A binder for this site on the antitoxin Xre/MbcA/ParS-like toxin-binding domain-containing protein of Salinarimonas ramus faced a mixed surface. Aromatic and aliphatic side chains lay among charged and polar groups, which are costly to strip of water unless given a partner.

Target sequence: MARGVCGRLDVIRDKGMIPSADLAKIIDASPETVSRWRQGRAHPRPEAERMILQLEYVVEQLSGIYEPAEARLWLFSPQKLLDGATPVDAIRQGRIDDVRRLVDESRDGVYM

Starting 87-residue minibinder: MSEAERRLRRRFLAAIQMAENIFDALADADDDDDDDDDDDDDADRFFDALLYLFLRIVPEARNAPNPEPFSPLIKEFAEILRRFRGA

Folding the sequences together gives this model.
Amino acid sequence: MARGVCGRLDVIRDKGMIPSADLAKIIDASPETVSRWRQGRAHPRPEAERMILQLEYVVEQLSGIYEPAEARLWLFSPQKLLDGATPVDAIRQGRIDDVRRLVDESRDGVYM
Amino acid sequence: MSEAERRLRRRFLAAIQMAENIFDALADADDDDDDDDDDDDDADRFFDALLYLFLRIVPEARNAPNPEPFSPLIKEFAEILRRFRGA
């Protein structure tokens, strides 16, 4: 089933411990704008939609190895493998391939 | 080892891996910078978060039916935390 914006925001909140207020800061949108997206009264612009999709993807992958609070910490912490950037900053900068690589390595490392 | 214990071990390894990546990233920033107090605030914030994680996961390991395999992981995580504070 294709997931709507509300469902994607629910995944980000529940699996990444990132409520709509924090998401608004990441995307550079107002909390009221995010509320309208949740209600279906507006649709995110392409750049915001990209970041929502990418955040949802990452928190889904992290949910296999991290509890939600741990996934949040991972997302907002500097990472050596991102040259000191946080995964959230890397997503905002369009560096999703770097973040995906880090996620894959993190998941592979716990099955050794 | 039970399936629950294997899952706990993976969670512990993931926590150690994250802590090492954060510490290494912060240590690299210290090499690049002069005396700026803002860097100390960031390290304290990440230390507190990692300590909170440690305090949540260690009791689960100690209460496991076979706790002895977790002792080296507990020691490794604790050593990372000491490096955060001992810098």
């Amino acid at each position: 089933m294709a997931r709507g914006v509300c469902g994607r925001l629910d995944v980000i909140r529940d699996k990444g411990m990132i409520p709509s207020a924090d998401l608004a800061k990441i995307i550079d949108a107002s909390p009221e704008t995010v509320s309208r997206w949740r209600q279906g009264r507006a649709h995110p612009r392409p750049e915001a939609e990209r970041m929502i999709l990418q955040l949802e993807y990452v928190v889904e992958q992290l949910s296999g190895i991290y509890e939600p609070a741990e996934a949040r910490l991972w997302l907002f912490s500097p990472q050596k493998l991102l040259d000191g950037a946080t995964p959230v900053d890397a997503i905002r900068q369009g560096r999703i391939d770097d973040v995906r690589r880090l996620v894959d390595e993190s998941r592979d490392g716990v099955y050794m | 080892m039970s399936e629950a214990e294997r899952r706990l071990r993976r969670r512990f390894l993931a926590a150690i891996q994250m802590a090492e990546n954060i510490f290494d990233a912060l240590a690299d920033a210290d090499d690049d910078d002069d005396d700026d107090d803002d860097d100390d605030d960031d390290a304290d914030r990440f230390f507190d978060a990692l300590l909170y994680l440690f305090l949540r996961i260690v009791p689960e390991a100690r209460n496991a039916p076979n706790p002895e395999p977790f002792s080296p992981l507990i020691k490794e995580f604790a050593e990372i935390l000491r490096r955060f504070r001992g810098a």

All structures, and all gains, losses and neutral effects, were computed rather than measured. Each variant was made from the best design up to that point, termed the parent sequence, and compared with it.

The first substitution, A14V, replaced a helix 1 alanine that lay against target Tyr66 and formed a backbone hydrogen bond to it. Predicted binding became far worse. No reliable complex was obtained, which suggested little room for a branched side chain here.

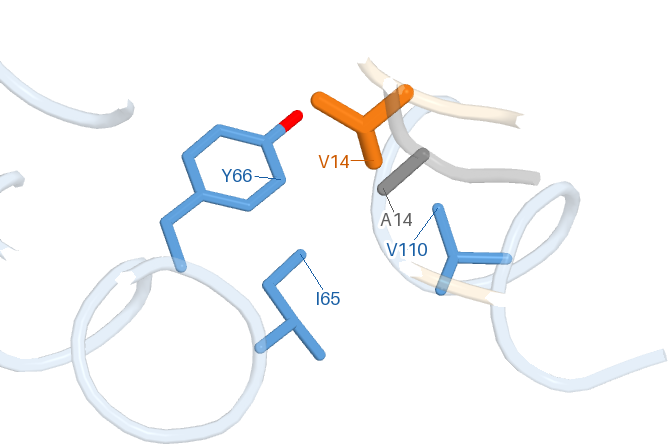
A14V near target Ile65, Tyr66 and Val110, with the old side chain gray, the new one orange and target residues blue. Throughout, dashed lines are the polar contacts of just the one model drawn; the discussion ignores those that don't recur across predictions.

L13M altered a helix 1 leucine resting on target Val110. Carrying it, the binder was predicted to bind about as well as the parent sequence, which was retained. Methionine kept the contact, apparently serving as an equivalent nonpolar partner, although binder Gln17 lost its hydrogen bond to target Ser106.

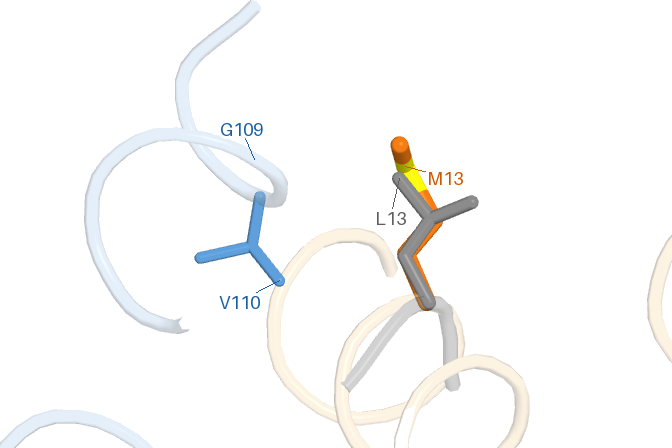
L13M beside target Gly109 and Val110.

L13I/D28Y changed the same leucine and helix 1 Asp28, which formed a salt bridge with target Lys80. The modelled complex appeared more stable, and the variant became the parent sequence. Ile13 still met target Val110, while Tyr28 only grazed target Asp83. The salt bridge disappeared, as did the contacts of binder Gln17 with target Ser106 and binder Met18 with target Tyr66. These changes did not explain the gain.

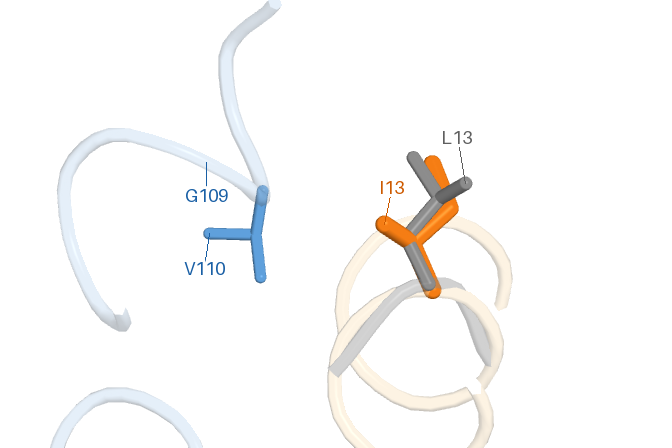
L13I beside target Gly109 and Val110.

N21W/I22W/A49Y introduced aromatic rings where Asn21 had shared a backbone hydrogen bond with target Lys80, Ile22 had touched target Ser77, and Ala49 of helix 2 had touched target Leu73. Computed affinity fell sharply. The binder could not be placed with confidence, possibly because the combined bulk crowded the interface, but no single substitution could be blamed.

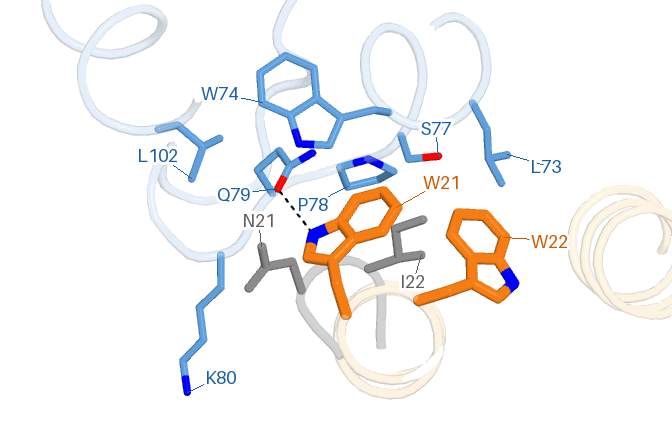
N21W/I22W near target Leu73, Trp74 and Ser77 through Lys80.

A15L enlarged a helix 1 alanine that scarcely reached target Tyr66. This variant was predicted to bind better and was carried forward. Leu15 packed against target Tyr66 and Glu70, probably filling space that alanine had left open. Binder Gln17 gained a hydrogen bond to the target Gly109 backbone, and binder Met18 and Phe46 picked up target Tyr66 and Leu73, respectively. Binder Asn21 lost its backbone bond to target Lys80.

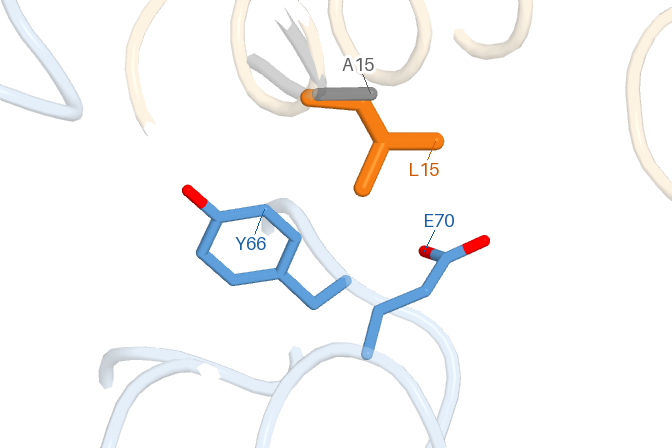
A15L with target Tyr66 and Glu70.

A14W/F46M/L53V replaced the alanine facing target Tyr66 and two helix 2 residues: Phe46, on target Leu73, Ser77 and Pro78, and Leu53, on target Glu70 and Leu73. With this combination, predicted binding worsened. The binder shifted, setting Trp14 against target Tyr66, Glu70 and Trp74 and Val53 against target Ala69 and Glu70. Met46 made only marginal contact, and binder Arg10 left target Tyr111. The tryptophan may have fitted only by displacing the binder, although its effect was not isolated.

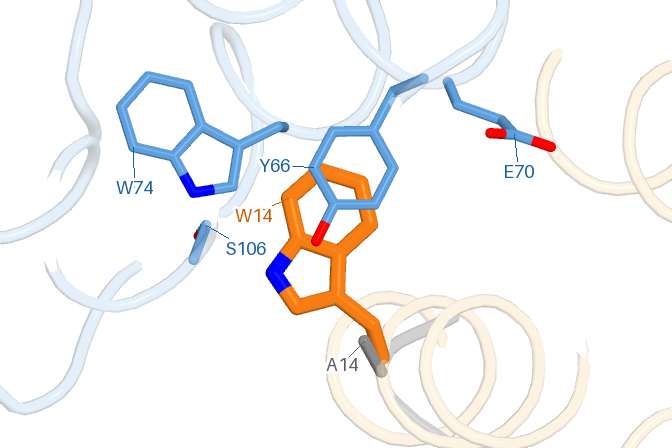
A14W with target Tyr66, Glu70, Trp74 and Ser106, the old binder superposed on the new pose.

R11E/I13R reversed the charge of helix 1 Arg11, which lay against target Glu67 and formed a salt bridge with target Glu70, and replaced the isoleucine on target Val110. The binder was expected to be much weaker than the parent sequence. No dependable pose emerged. Repulsion between carboxylates and the cost of burying a charge against valine were both plausible causes.

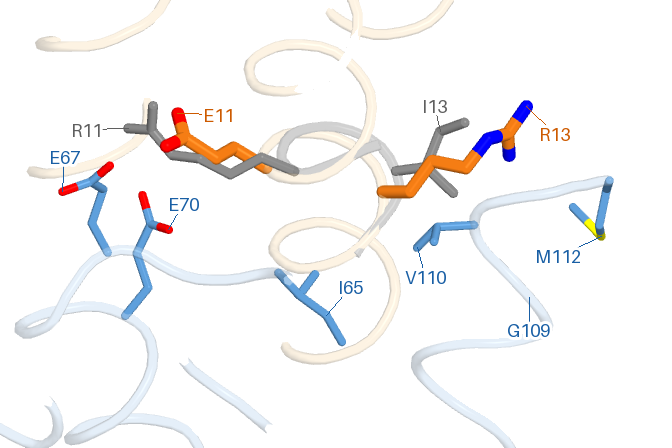
R11E/I13R superposed on the earlier pose, near target Glu67, Glu70 and Val110.

R11L/A14R/R56N changed the same arginine, the alanine against target Tyr66, and helix 2 Arg56, which brushed target Ala69. The computed complex appeared far less stable, and its geometry was too uncertain to assign contacts. Loss of the charge pair at binder position 11 and crowding at position 14 could each have contributed.

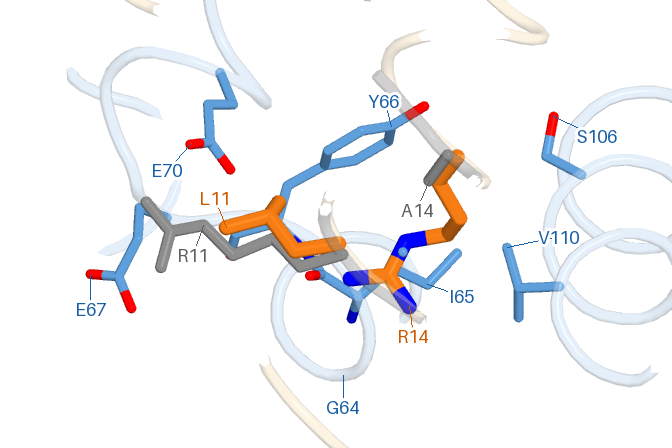
R11L/A14R superposed on the earlier pose, near target Ile65, Tyr66, Glu67 and Glu70.

Y28D restored the original aspartate in place of a tyrosine that hardly touched target Asp83. Predicted affinity was essentially maintained, and the parent sequence kept Tyr28. The salt bridge to target Lys80 returned, while binder Gln17 lost its hydrogen bond to target Gly109. Position 28 thus seemed to matter little, which pointed indirectly to L13I as the source of the earlier gain from L13I/D28Y.

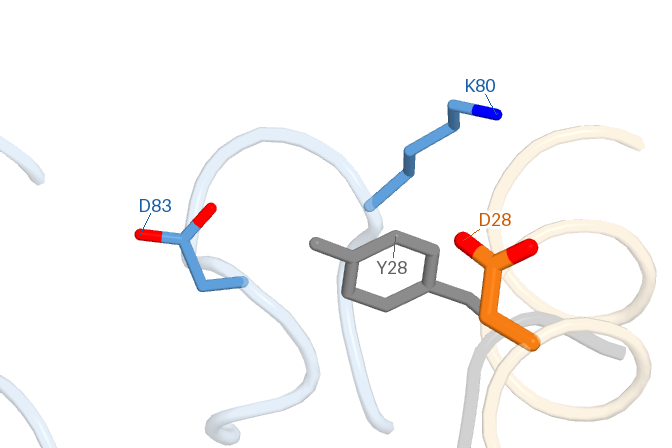
Y28D with target Lys80 and Asp83.

R11Y alone replaced the arginine lying against target Glu67 and Glu70. The variant was predicted to bind far worse. Tyr11 touched both glutamates and hydrogen-bonded to Glu70, which also gained a salt bridge from binder Arg56. However, binder Arg10 lost its hydrogen bond to target Tyr111, and binder Leu50 left target Leu73. A neutral hydroxyl was probably a poor replacement for a positive charge beside these acids.

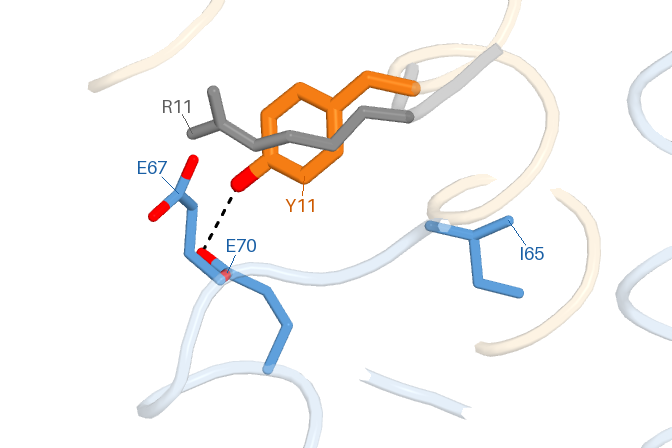
R11Y with target Ile65, Glu67 and Glu70.

R56Q removed the charge from a residue in glancing contact with target Ala69. Here, predicted binding stayed about where it was, and the substitution was not kept. Gln56 made no persistent contact with the target, consistent with a peripheral position.

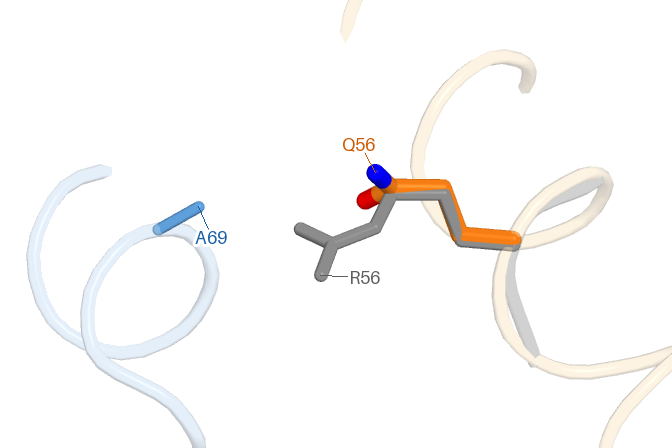
R56Q near target Ala69.

R11K/Y28M exchanged the arginine paired with target Glu70 for lysine, and the tyrosine near target Asp83 for methionine. In predicted strength, the binder was about level with the parent sequence, which stayed in place. Lys11 formed a salt bridge with target Glu67 instead, Met28 had no lasting contact, and hydrogen bonds elsewhere were both gained and lost. Together with R11Y, this suggested that charge mattered more than exact shape at position 11.

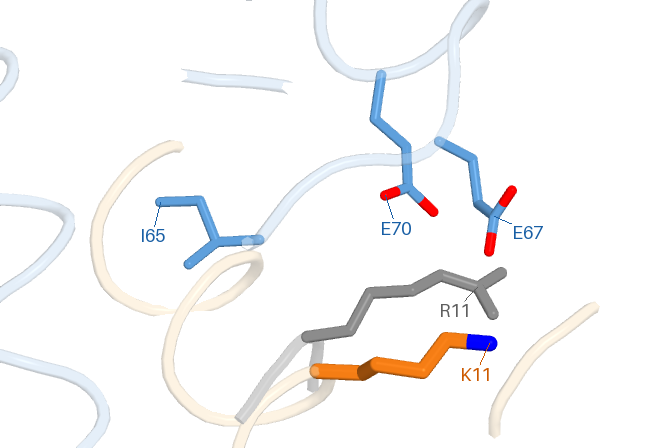
R11K with target Ile65, Glu67 and Glu70.

M18L/A87L changed a helix 1 methionine contacting target Tyr66, Leu73 and Trp74, and the terminal alanine, which had no stable target contact. The modelled complex appeared more stable, and both substitutions were kept. Leu18 retained target Leu73 and Trp74, binder Ala14 reached target Ile65, and binder Asn21 hydrogen-bonded to target Gln79. Since Leu87 remained off the interface, a better fit of the less flexible Leu18 was the likelier explanation, though it was not tested alone.

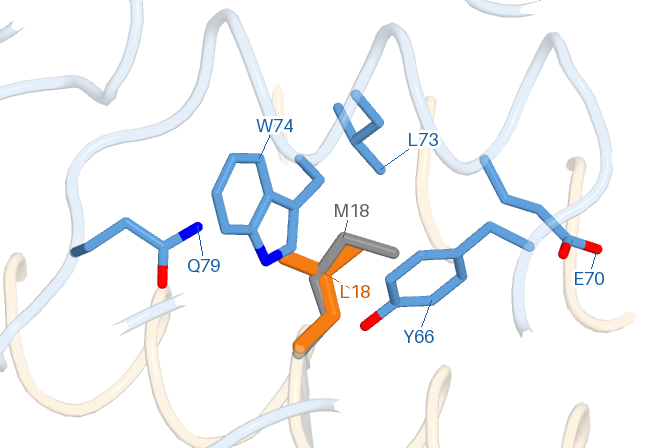
M18L among target Tyr66, Glu70, Leu73, Trp74 and Gln79.

N21S/D42R/F46L replaced the asparagine bonded to target Gln79, a helix 2 aspartate without a consistent target partner, and the phenylalanine on target Leu73, Ser77 and Pro78. Computed affinity improved, and the variant became the parent sequence. Ser21 kept the bond to Gln79 and engaged the target Lys80 backbone through both its own backbone and its hydroxyl. Arg42 reached target Pro78, Leu46 retained target Ser77 and Pro78, and binder Asp24 gained a salt bridge with target Lys80. Together, the substitutions probably matched this target loop more closely.

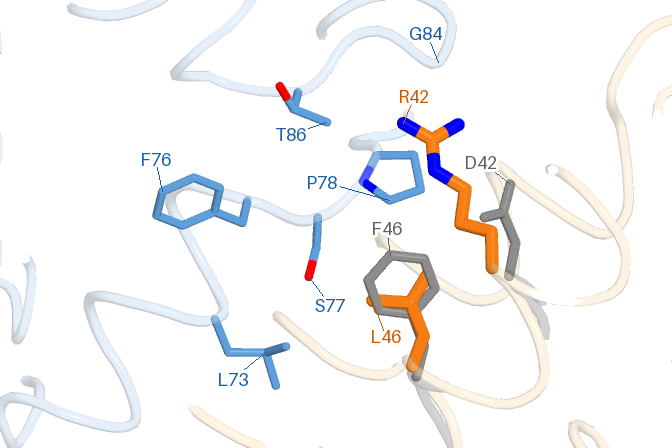
D42R/F46L near target Leu73, Phe76, Ser77 and Pro78.

R10Q/A25L altered two helix 1 residues: Arg10, on target Val110 and Tyr111, and Ala25, on target Pro78 and Gln79. The variant was predicted to bind worse. Both new residues kept those partners, and Leu25 extended to target Lys80 and Gly84. However, binder Ser21 lost its hydrogen bond to target Gln79, and binder Arg11 and Ala14 lost packing against target Glu70 and Ile65, respectively. Added local contact may have come at the expense of fit elsewhere, but the substitutions were not separated.

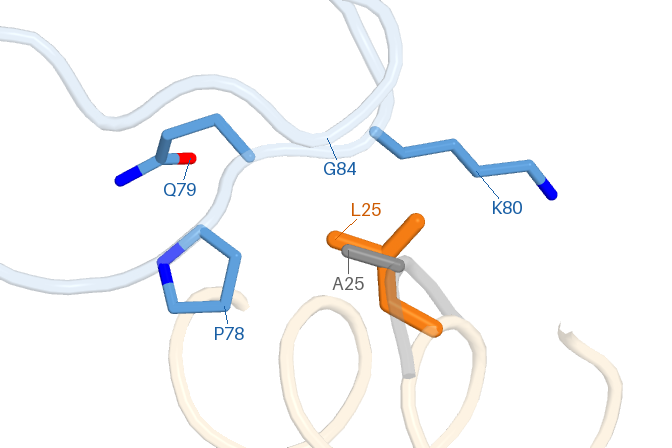
A25L with target Pro78, Gln79, Lys80 and Gly84.

R11Y/A14L replaced the arginine at target Glu67 and Glu70 and the alanine at target Ile65 and Tyr66. With this pair, predicted binding became much worse. No credible pose was found, in keeping with the earlier losses on removing the charge at position 11 or enlarging position 14.

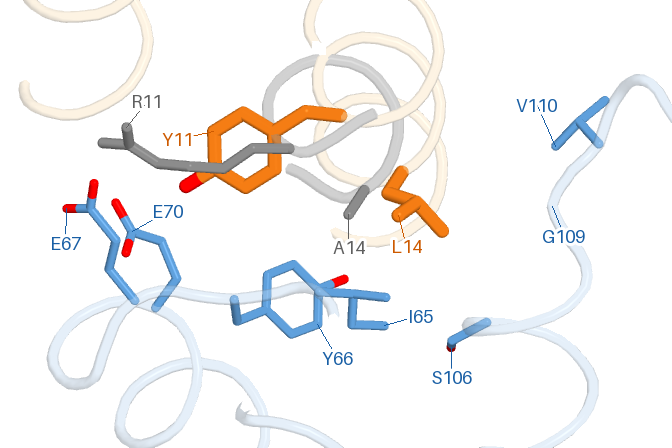
R11Y/A14L near target Ile65, Tyr66, Glu67 and Glu70.

The best design overall carried L13I/A15L/M18L/N21S/D28Y/D42R/F46L/A87L. It was predicted to bind far better than the starting design, and its interface was modelled with confidence.

Final sequence: MSEAERRLRRRFIALIQLAESIFDALAYADDDDDDDDDDDDRADRLFDALLYLFLRIVPEARNAPNPEPFSPLIKEFAEILRRFRGL

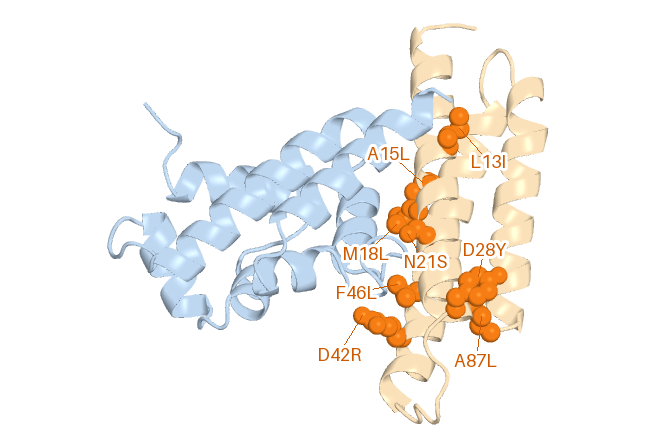
The final complex, with the target pale blue, the binder pale orange and side chains that differ from the start as orange spheres.

The predictions favored an interface carried mainly by binder helix 1. They called for a positive side chain at position 11, arginine or lysine, facing target Glu67 and Glu70, and a small alanine at 14 against target Ile65 and Tyr66. Medium-sized aliphatic residues suited the surrounding patches: Ile13 on target Val110, Leu15 on target Tyr66 and Glu70, and Leu18 on target Leu73 and Trp74. Along the target loop from Ser77 to Lys80, the favored design combined a small hydrogen-bonding residue at binder position 21 and an acid at 24 with packing from Ile22, Ala25, Leu26, Arg42 and Leu46. Binder Ala49, Leu50 and Leu53 covered target Leu73, while binder positions 28 and 56 tolerated change.

The predictions most clearly disfavored removing the positive charge at position 11 or enlarging position 14. On the weaker evidence of combined substitutions, they also argued against arginine at 13, large aromatics at 21, 22 and 49 together, and glutamine at 10 paired with leucine at 25.